The starting design was a 91-residue minibinder against a peptidase inhibitor I78 family protein from Qipengyuania, whose sequence here may cover just one domain.

Target: MSVTACAPRHSSLTERAAAEGACDARPAQVHVGQQASQEIAQRIQDVTRARIFEWIEPDMIVTTAFSPWRVRVTLNGEGRITAITCG

Starting binder: GKEYTVEVGNLRATRREVSKDNFIVEIEFYDDNGNLVDRETPSYSKKSKLPYQGFRLGDDLLPMDFKKYFSPKNFKKFLKELQDFIERVLQ

Predicted structure:
Amino acid sequence: MSVTACAPRHSSLTERAAAEGACDARPAQVHVGQQASQEIAQRIQDVTRARIFEWIEPDMIVTTAFSPWRVRVTLNGEGRITAITCG
Amino acid sequence: GKEYTVEVGNLRATRREVSKDNFIVEIEFYDDNGNLVDRETPSYSKKSKLPYQGFRLGDDLLPMDFKKYFSPKNFKKFLKELQDFIERVLQ
């Protein structure tokens, strides 16, 4: 990130946001097929480096807006993970 | 549906019910100059048995149980915990 003057003292959140990489679902695919749990969700978010996490359960309404920093974990009716995607 | 907006520190969040028991939360992150830095819009259902929500800033992850904070009484406390996390990470 290029700043032509010294960064404002109160802009460190901006610098941290700029340093974050996009969500990568590839390292989480080992969890597909597993029964969903709070521990597995945290692990998925950790390895994907997603800023936010979202379950997609059957019949749940979710936003259609794309986010490169969001991981979505799709569940079937029995609560098993069927897909792990970023966006 | 009913909509609530709260502000704590550098955060502004609006919770909106989009259908029975289904909610979208828009979380806006502002810097100290009032500029919007980022926005995220997690969704969830009150019927879910899995209310996990986590927030990452850099290498730090804050795991949260979203159901614990979703009552109207506690919605602002959700944002306070997130703001405290941001302050801790940025020091």
């Amino acid at each position: 990130m290029s700043v032509t003057a010294c960064a404002p003292r109160h802009s460190s959140l901006t610098e941290r946001a700029a340093a974050e990489g996009a969500c990568d679902a590839r390292p989480a695919q080992v969890h597909v097929g597993q029964q969903a749990s709070q521990e597995i969700a945290q692990r998925i978010q950790d390895v994907t480096r997603a800023r936010i996490f979202e379950w997609i359960e059957p019949d749940m309404i979710v936003t259609t807006a794309f986010s490169p920093w969001r991981v979505r974990v799709t569940l079937n009716g029995e609560g098993r993970i069927t897909a792990i995607t970023c966006g | 549906g009913k909509e609530y907006t709260v502000e704590v520190g550098n955060l502004r969040a609006t919770r909106r019910e989009v259908s029975k028991d289904n909610f979208i939360v828009e979380i806006e992150f502002y810097d100290d100059n009032g500029n919007l830095v980022d926005r995220e819009t997690p969704s969830y259902s009150k019927k879910s048995k899995l209310p996990y929500q986590g927030f990452r800033l850099g290498d730090d992850l804050l795991p949260m149980d979203f159901k614990k904070y979703f009552s109207p009484k506690n919605f602002k406390k959700f944002l306070k915990e997130l703001q405290d996390f941001i302050e801790r990470v940025l020091q």

The structures came from a prediction model, so every effect on binding is a presumably sensible estimate and not a measurement. The binder's fourth and fifth strands lay along the target from R49 to W55, with binder Y52 against the helix bearing target A41, Q42 and Q45. On one flank, binder F29, L57 and L90 gathered around target L13, and on the other the binder's sheet met the target loop at I61 to T63. Each mutant was built on the incumbent, the best design up to that point.

The first mutant combined D59E and L90F, and the predicted effect was strongly negative. Binder D59 had formed a salt bridge with target R49, and L90 had nestled against target S12, L13 and R16. Neither replacement held a stable contact, and the binder shifted. Either larger side chain may have been a poor fit.

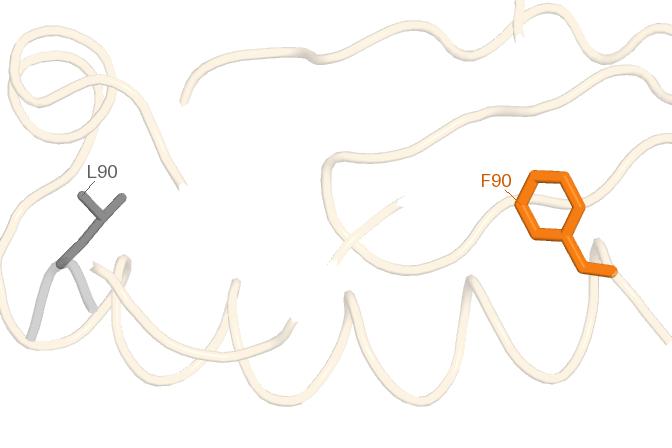
L90F is shown with the old binder laid onto the new pose, the old side chain gray and the new one orange; target residues, blue in close-ups, are too distant to appear here. Each close-up shows one of several predicted models, with close polar atoms joined by dashes; the text goes by what most predictions agree on, which may be fewer bonds.

F29V with S43Y had a negative predicted effect. V29 still touched target L13. Y43 spread across target M60, I61 and V62 and hydrogen-bonded to the I61 backbone, but gave up serine's side-chain bond to target E54. The salt bridge from binder E40 to target R51 also went.

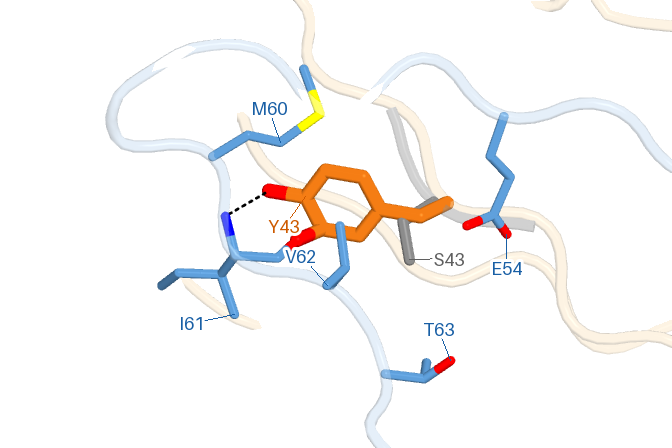
S43Y is shown with target E54 and M60 to T63.

For Q53I plus I86Y, the predicted effect was positive, making this the incumbent. I86 had only grazed target L13, whereas tyrosine rested on it and hydrogen-bonded to target R51. I53 lost glutamine's bond to the backbone of target F53, and binder S43 lost its side-chain bond to target E54. The tyrosine is a tempting explanation, but neither substitution was tested alone.

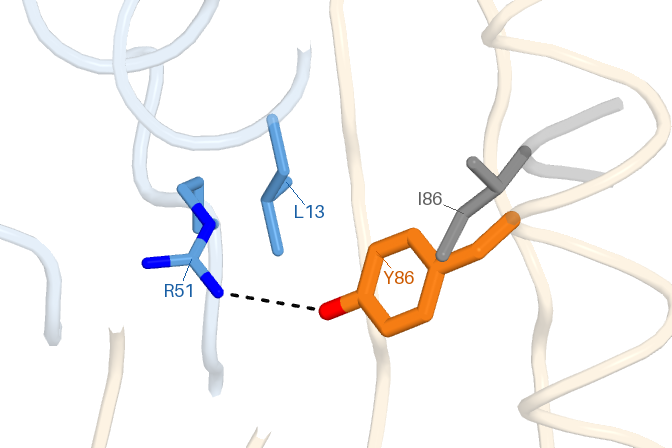
I86Y is shown with target L13 and R51.

R56D and Q91D came next, with a strongly negative predicted effect. The binder could no longer be placed reliably. Q91 had made no lasting contact, but R56 had lain along target R49 to R51 and formed a salt bridge with target E20. A short, acidic aspartate plausibly suited neither role.

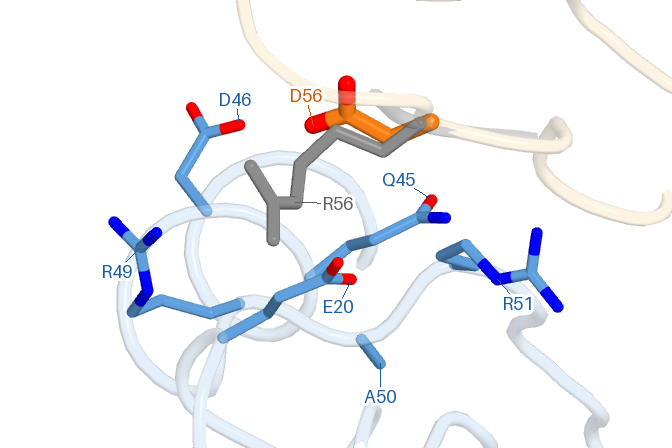
R56D is shown among target E20, Q45, D46 and R49 to R51.

The predicted effect of D38L, P42L and Y86I together was positive, and all three were carried forward. L38 traded a salt bridge with target R51 for packing against target L13, A17 and R51, while L42 reached target I52. Restoring I86 removed the tyrosine's contacts, so those were dispensable here. Added hydrophobic contact may have compensated, and removing a proline generally suits a strand.

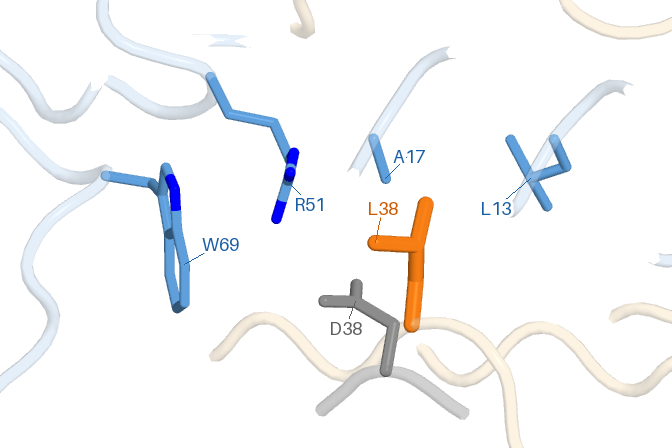
D38L is shown with target L13, A17, R51 and W69.

Combining S43T, R56L and G58A gave a strongly negative predicted effect, with no dependable binding pose. S43 had bonded to target E54 and T63, R56 had lined target R49 to R51, and the G58 backbone had bonded to target E20 and R49. Alanine may have strained a turn that favored glycine, though any of the three could have been responsible.

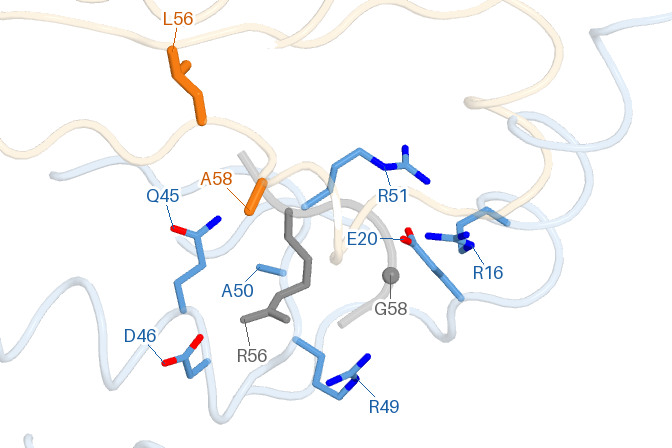
R56L and G58A are laid onto the earlier pose, near target R16, E20, D46 and R49 to R51.

With V37R, L57H and L61E, the predicted effect was strongly negative, and the binder's placement became uncertain. V37 had touched target L13 and T14, L57 target L13 and R16, and L61 target Q42 and Q45. Making all these hydrophobic side chains polar or charged probably undermined packing on both target helices.

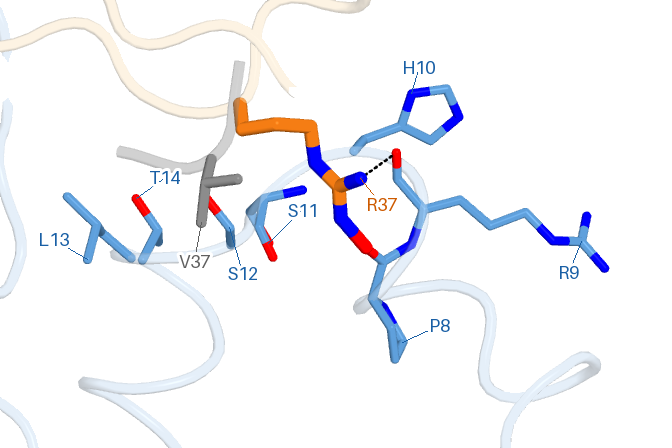
V37R is shown beside target P8 to T14.

The mutant carrying F29L, L50F and G54P came out strongly negative in the prediction. Locally little looked amiss: L29 kept target L13, F50 added target E57 and L75, and P54 leaned on target Q45 and F53. However, binder Y52 lost its hold on target A41, Q45 and F53, suggesting that the substitutions flanking it had dislodged it.

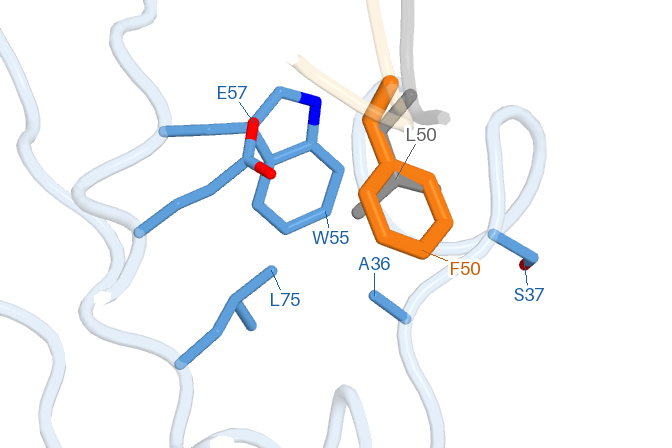
L50F is shown with target A36, S37, W55, E57 and L75.

I53F alone had a strongly positive predicted effect and joined the incumbent. Neither side chain made steady contact with the target, so direct contacts did not explain the gain. Elsewhere, binder S45 met target M60, and binder P51 and D65 engaged target Q38, although some other contacts lapsed. The ring may have acted indirectly by adjusting how the binder's sheet sat.

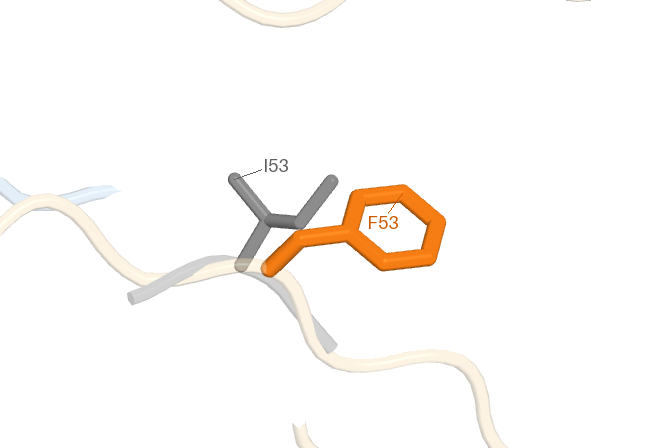
I53F is shown with no target residue near enough to draw.

S43V, P51I and D65Y produced a strongly negative predicted effect. The S43 hydroxyl had been bonding to target E54 and the T63 backbone, which valine's side chain cannot do. I51 lost the backbone bond to target Q38, although Y65 still touched that residue. Both losses may have contributed.

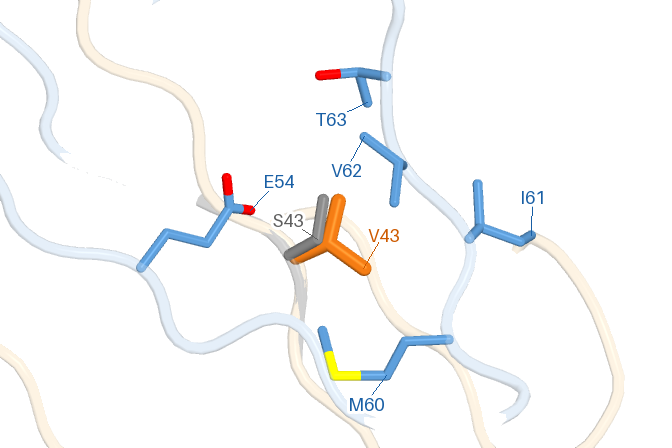
S43V is shown beside target E54 and M60 to T63.

For L42V, L50I and R56T, the predicted effect was also strongly negative. V42 retained target I52, and I50 stayed against target A36. T56 preserved the backbone pairing with target R51 but lost the salt bridge to target D46 and the packing along R49 to R51. Binder L38 and E40 let go of target R51 too, so the arginine may have helped organize this patch.

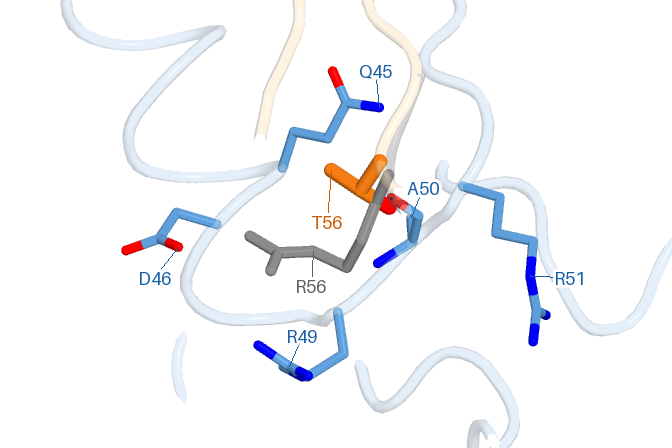
R56T is shown with target Q45, D46 and R49 to R51.

A strongly negative prediction did not depend on changing that arginine alone, as the earlier mutants had shown, so other positions also mattered.

L38A, S43L and P51E together had a strongly negative predicted effect. Alanine lost target A17 and scarcely reached R51, and E51 only brushed target Q38. L43 kept its packing on target V62 but lacked serine's side-chain hydrogen bonds, while binder N22 and I24 came away from the same target loop.

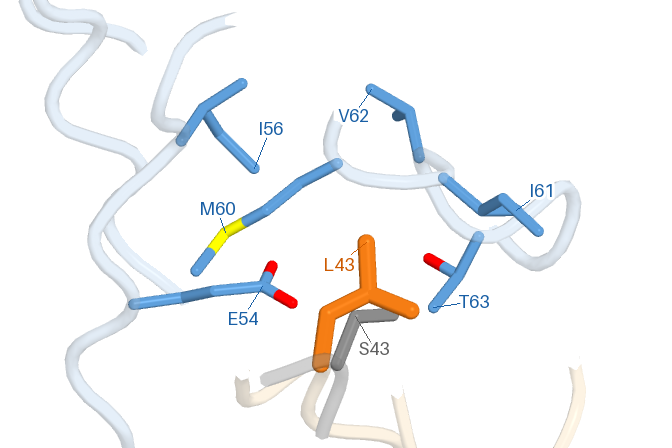
S43L is shown with target E54, I56 and M60 to T63.

When S43E was paired with S48K, the predicted effect was negative. K48 exchanged a hydrogen bond to target E57 for packing against target W55 and E57. E43 kept the backbone bond to target E54 but lost the hydroxyl's bonds, and binder N22 and I24 again left the target loop. Position 43 seemed to suit a small polar residue, though it was never changed alone.

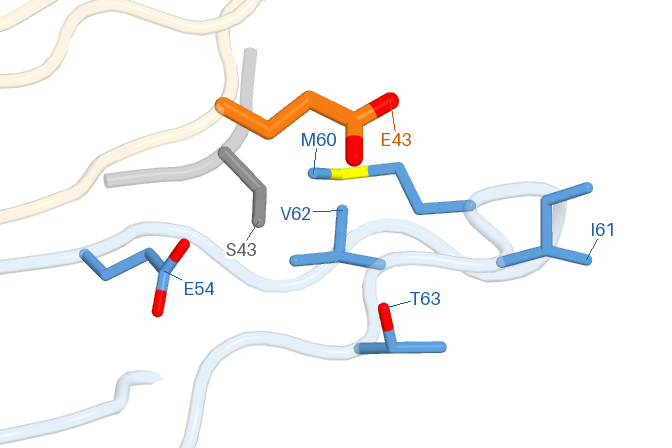
S43E is shown near target E54 and M60 to T63.

The single substitution N22L was negative in its predicted effect. Leucine touched target M60 and I61 but could not reproduce asparagine's hydrogen bond to the I61 backbone. The contacts of binder S45, P51 and D65 that had arrived with I53F also vanished, suggesting that this bond helped seat the wider interface.

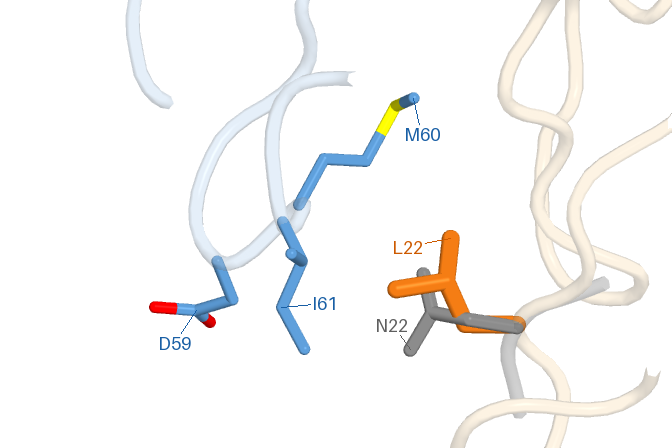
N22L is shown with target D59, M60 and I61.

R56K, also made alone, had a negative predicted effect. Lysine kept the salt bridge to target D46, the packing along target R49 to R51 and the backbone pairing, but binder G58 lost its bond to target R49. The contacts explained this only partly; apparently a positive charge did not fully replace arginine's longer reach and flat guanidinium group.

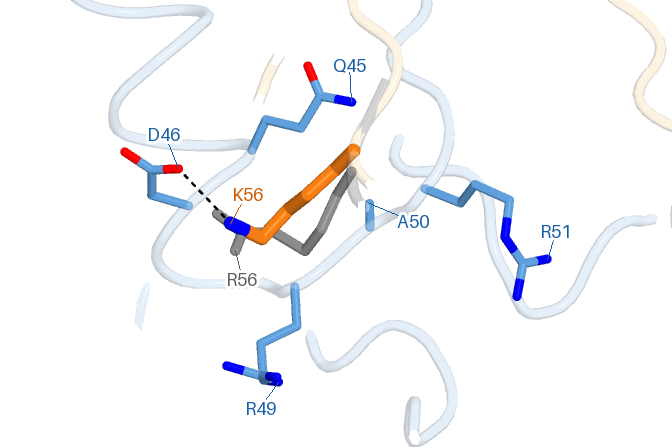
R56K is shown among target Q45, D46 and R49 to R51.

V37I with L61I was essentially neutral in the prediction, and the incumbent stayed. I37 covered target L13 and T14 as valine had, and I61 kept target Q45 while adding D46. Binder R56 swapped its salt bridge for bonds to the target backbone. Both substituted sites appeared to tolerate a similar hydrophobic residue.

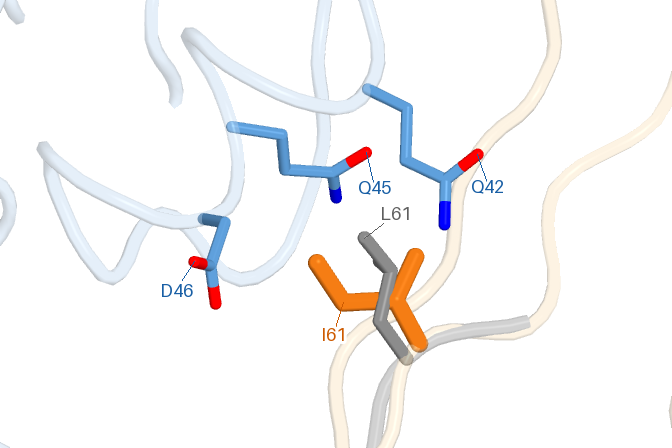
L61I is shown with target Q42, Q45 and D46.

From F29T, E40M and L90V came a strongly negative predicted effect. None of the new side chains engaged the target steadily. That cost binder F29's contact with target L13, E40's salt bridge to target R51 and packing on I52, and L90's seat against target S11 to L13 and R16. Uncovering target L13 was a likely contributor, but could not be separated from the lost charge pair.

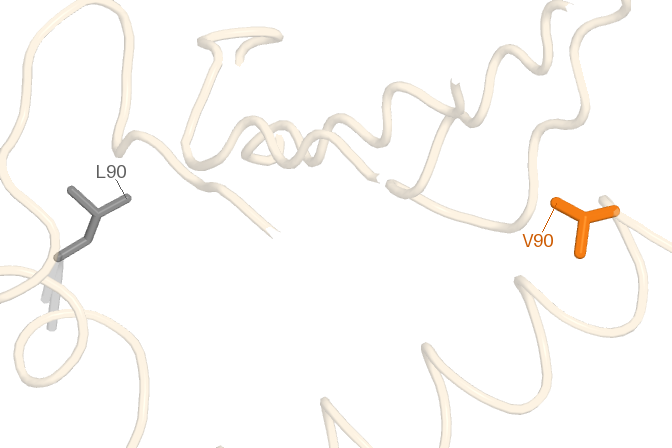
L90V is shown with the old binder laid onto the new pose and no target residue close enough to draw.

The best design overall was the incumbent established by I53F. It differed from the start by D38L, P42L and Q53F, whose combined predicted effect was strongly positive.

Final binder: GKEYTVEVGNLRATRREVSKDNFIVEIEFYDDNGNLVLRETLSYSKKSKLPYFGFRLGDDLLPMDFKKYFSPKNFKKFLKELQDFIERVLQ

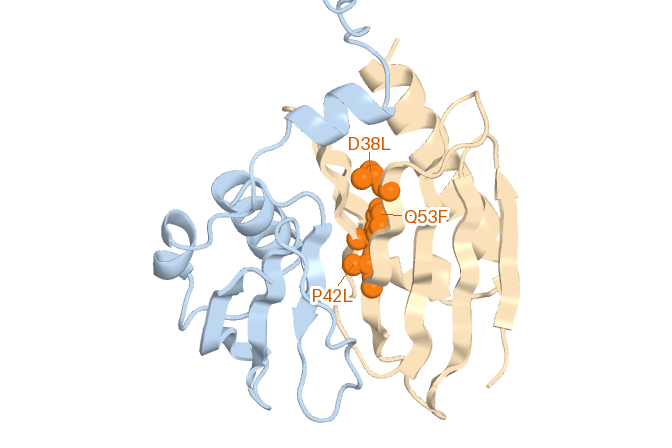
The final complex is shown with the target pale blue, the binder pale orange and the side chains that differ from the start as orange spheres.

Against this target, the predictions favored a central strand with binder R56 stretched along target R49 to R51 and Y52 seated against the helix at target A41 to Q45, followed by a turn keeping G58 and D59. They favored hydrophobic side chains at binder 29, 37, 38, 57 and 90 around the helix carrying target L13, plus leucine at 42 against target I52 and glutamate at 40 beside target R51. The target loop from M60 to T63 was best met by small hydrogen-bonding residues, binder N22 and S43. Phenylalanine was preferred at binder 53 despite making no steady target contact.

The predictions disfavored replacing binder R56, even with lysine, and putting leucine at 22. With less certainty, because those substitutions came in groups, they also disfavored enlarging S43, placing proline at 54, resizing L90, and putting polar or charged residues into the hydrophobic contacts.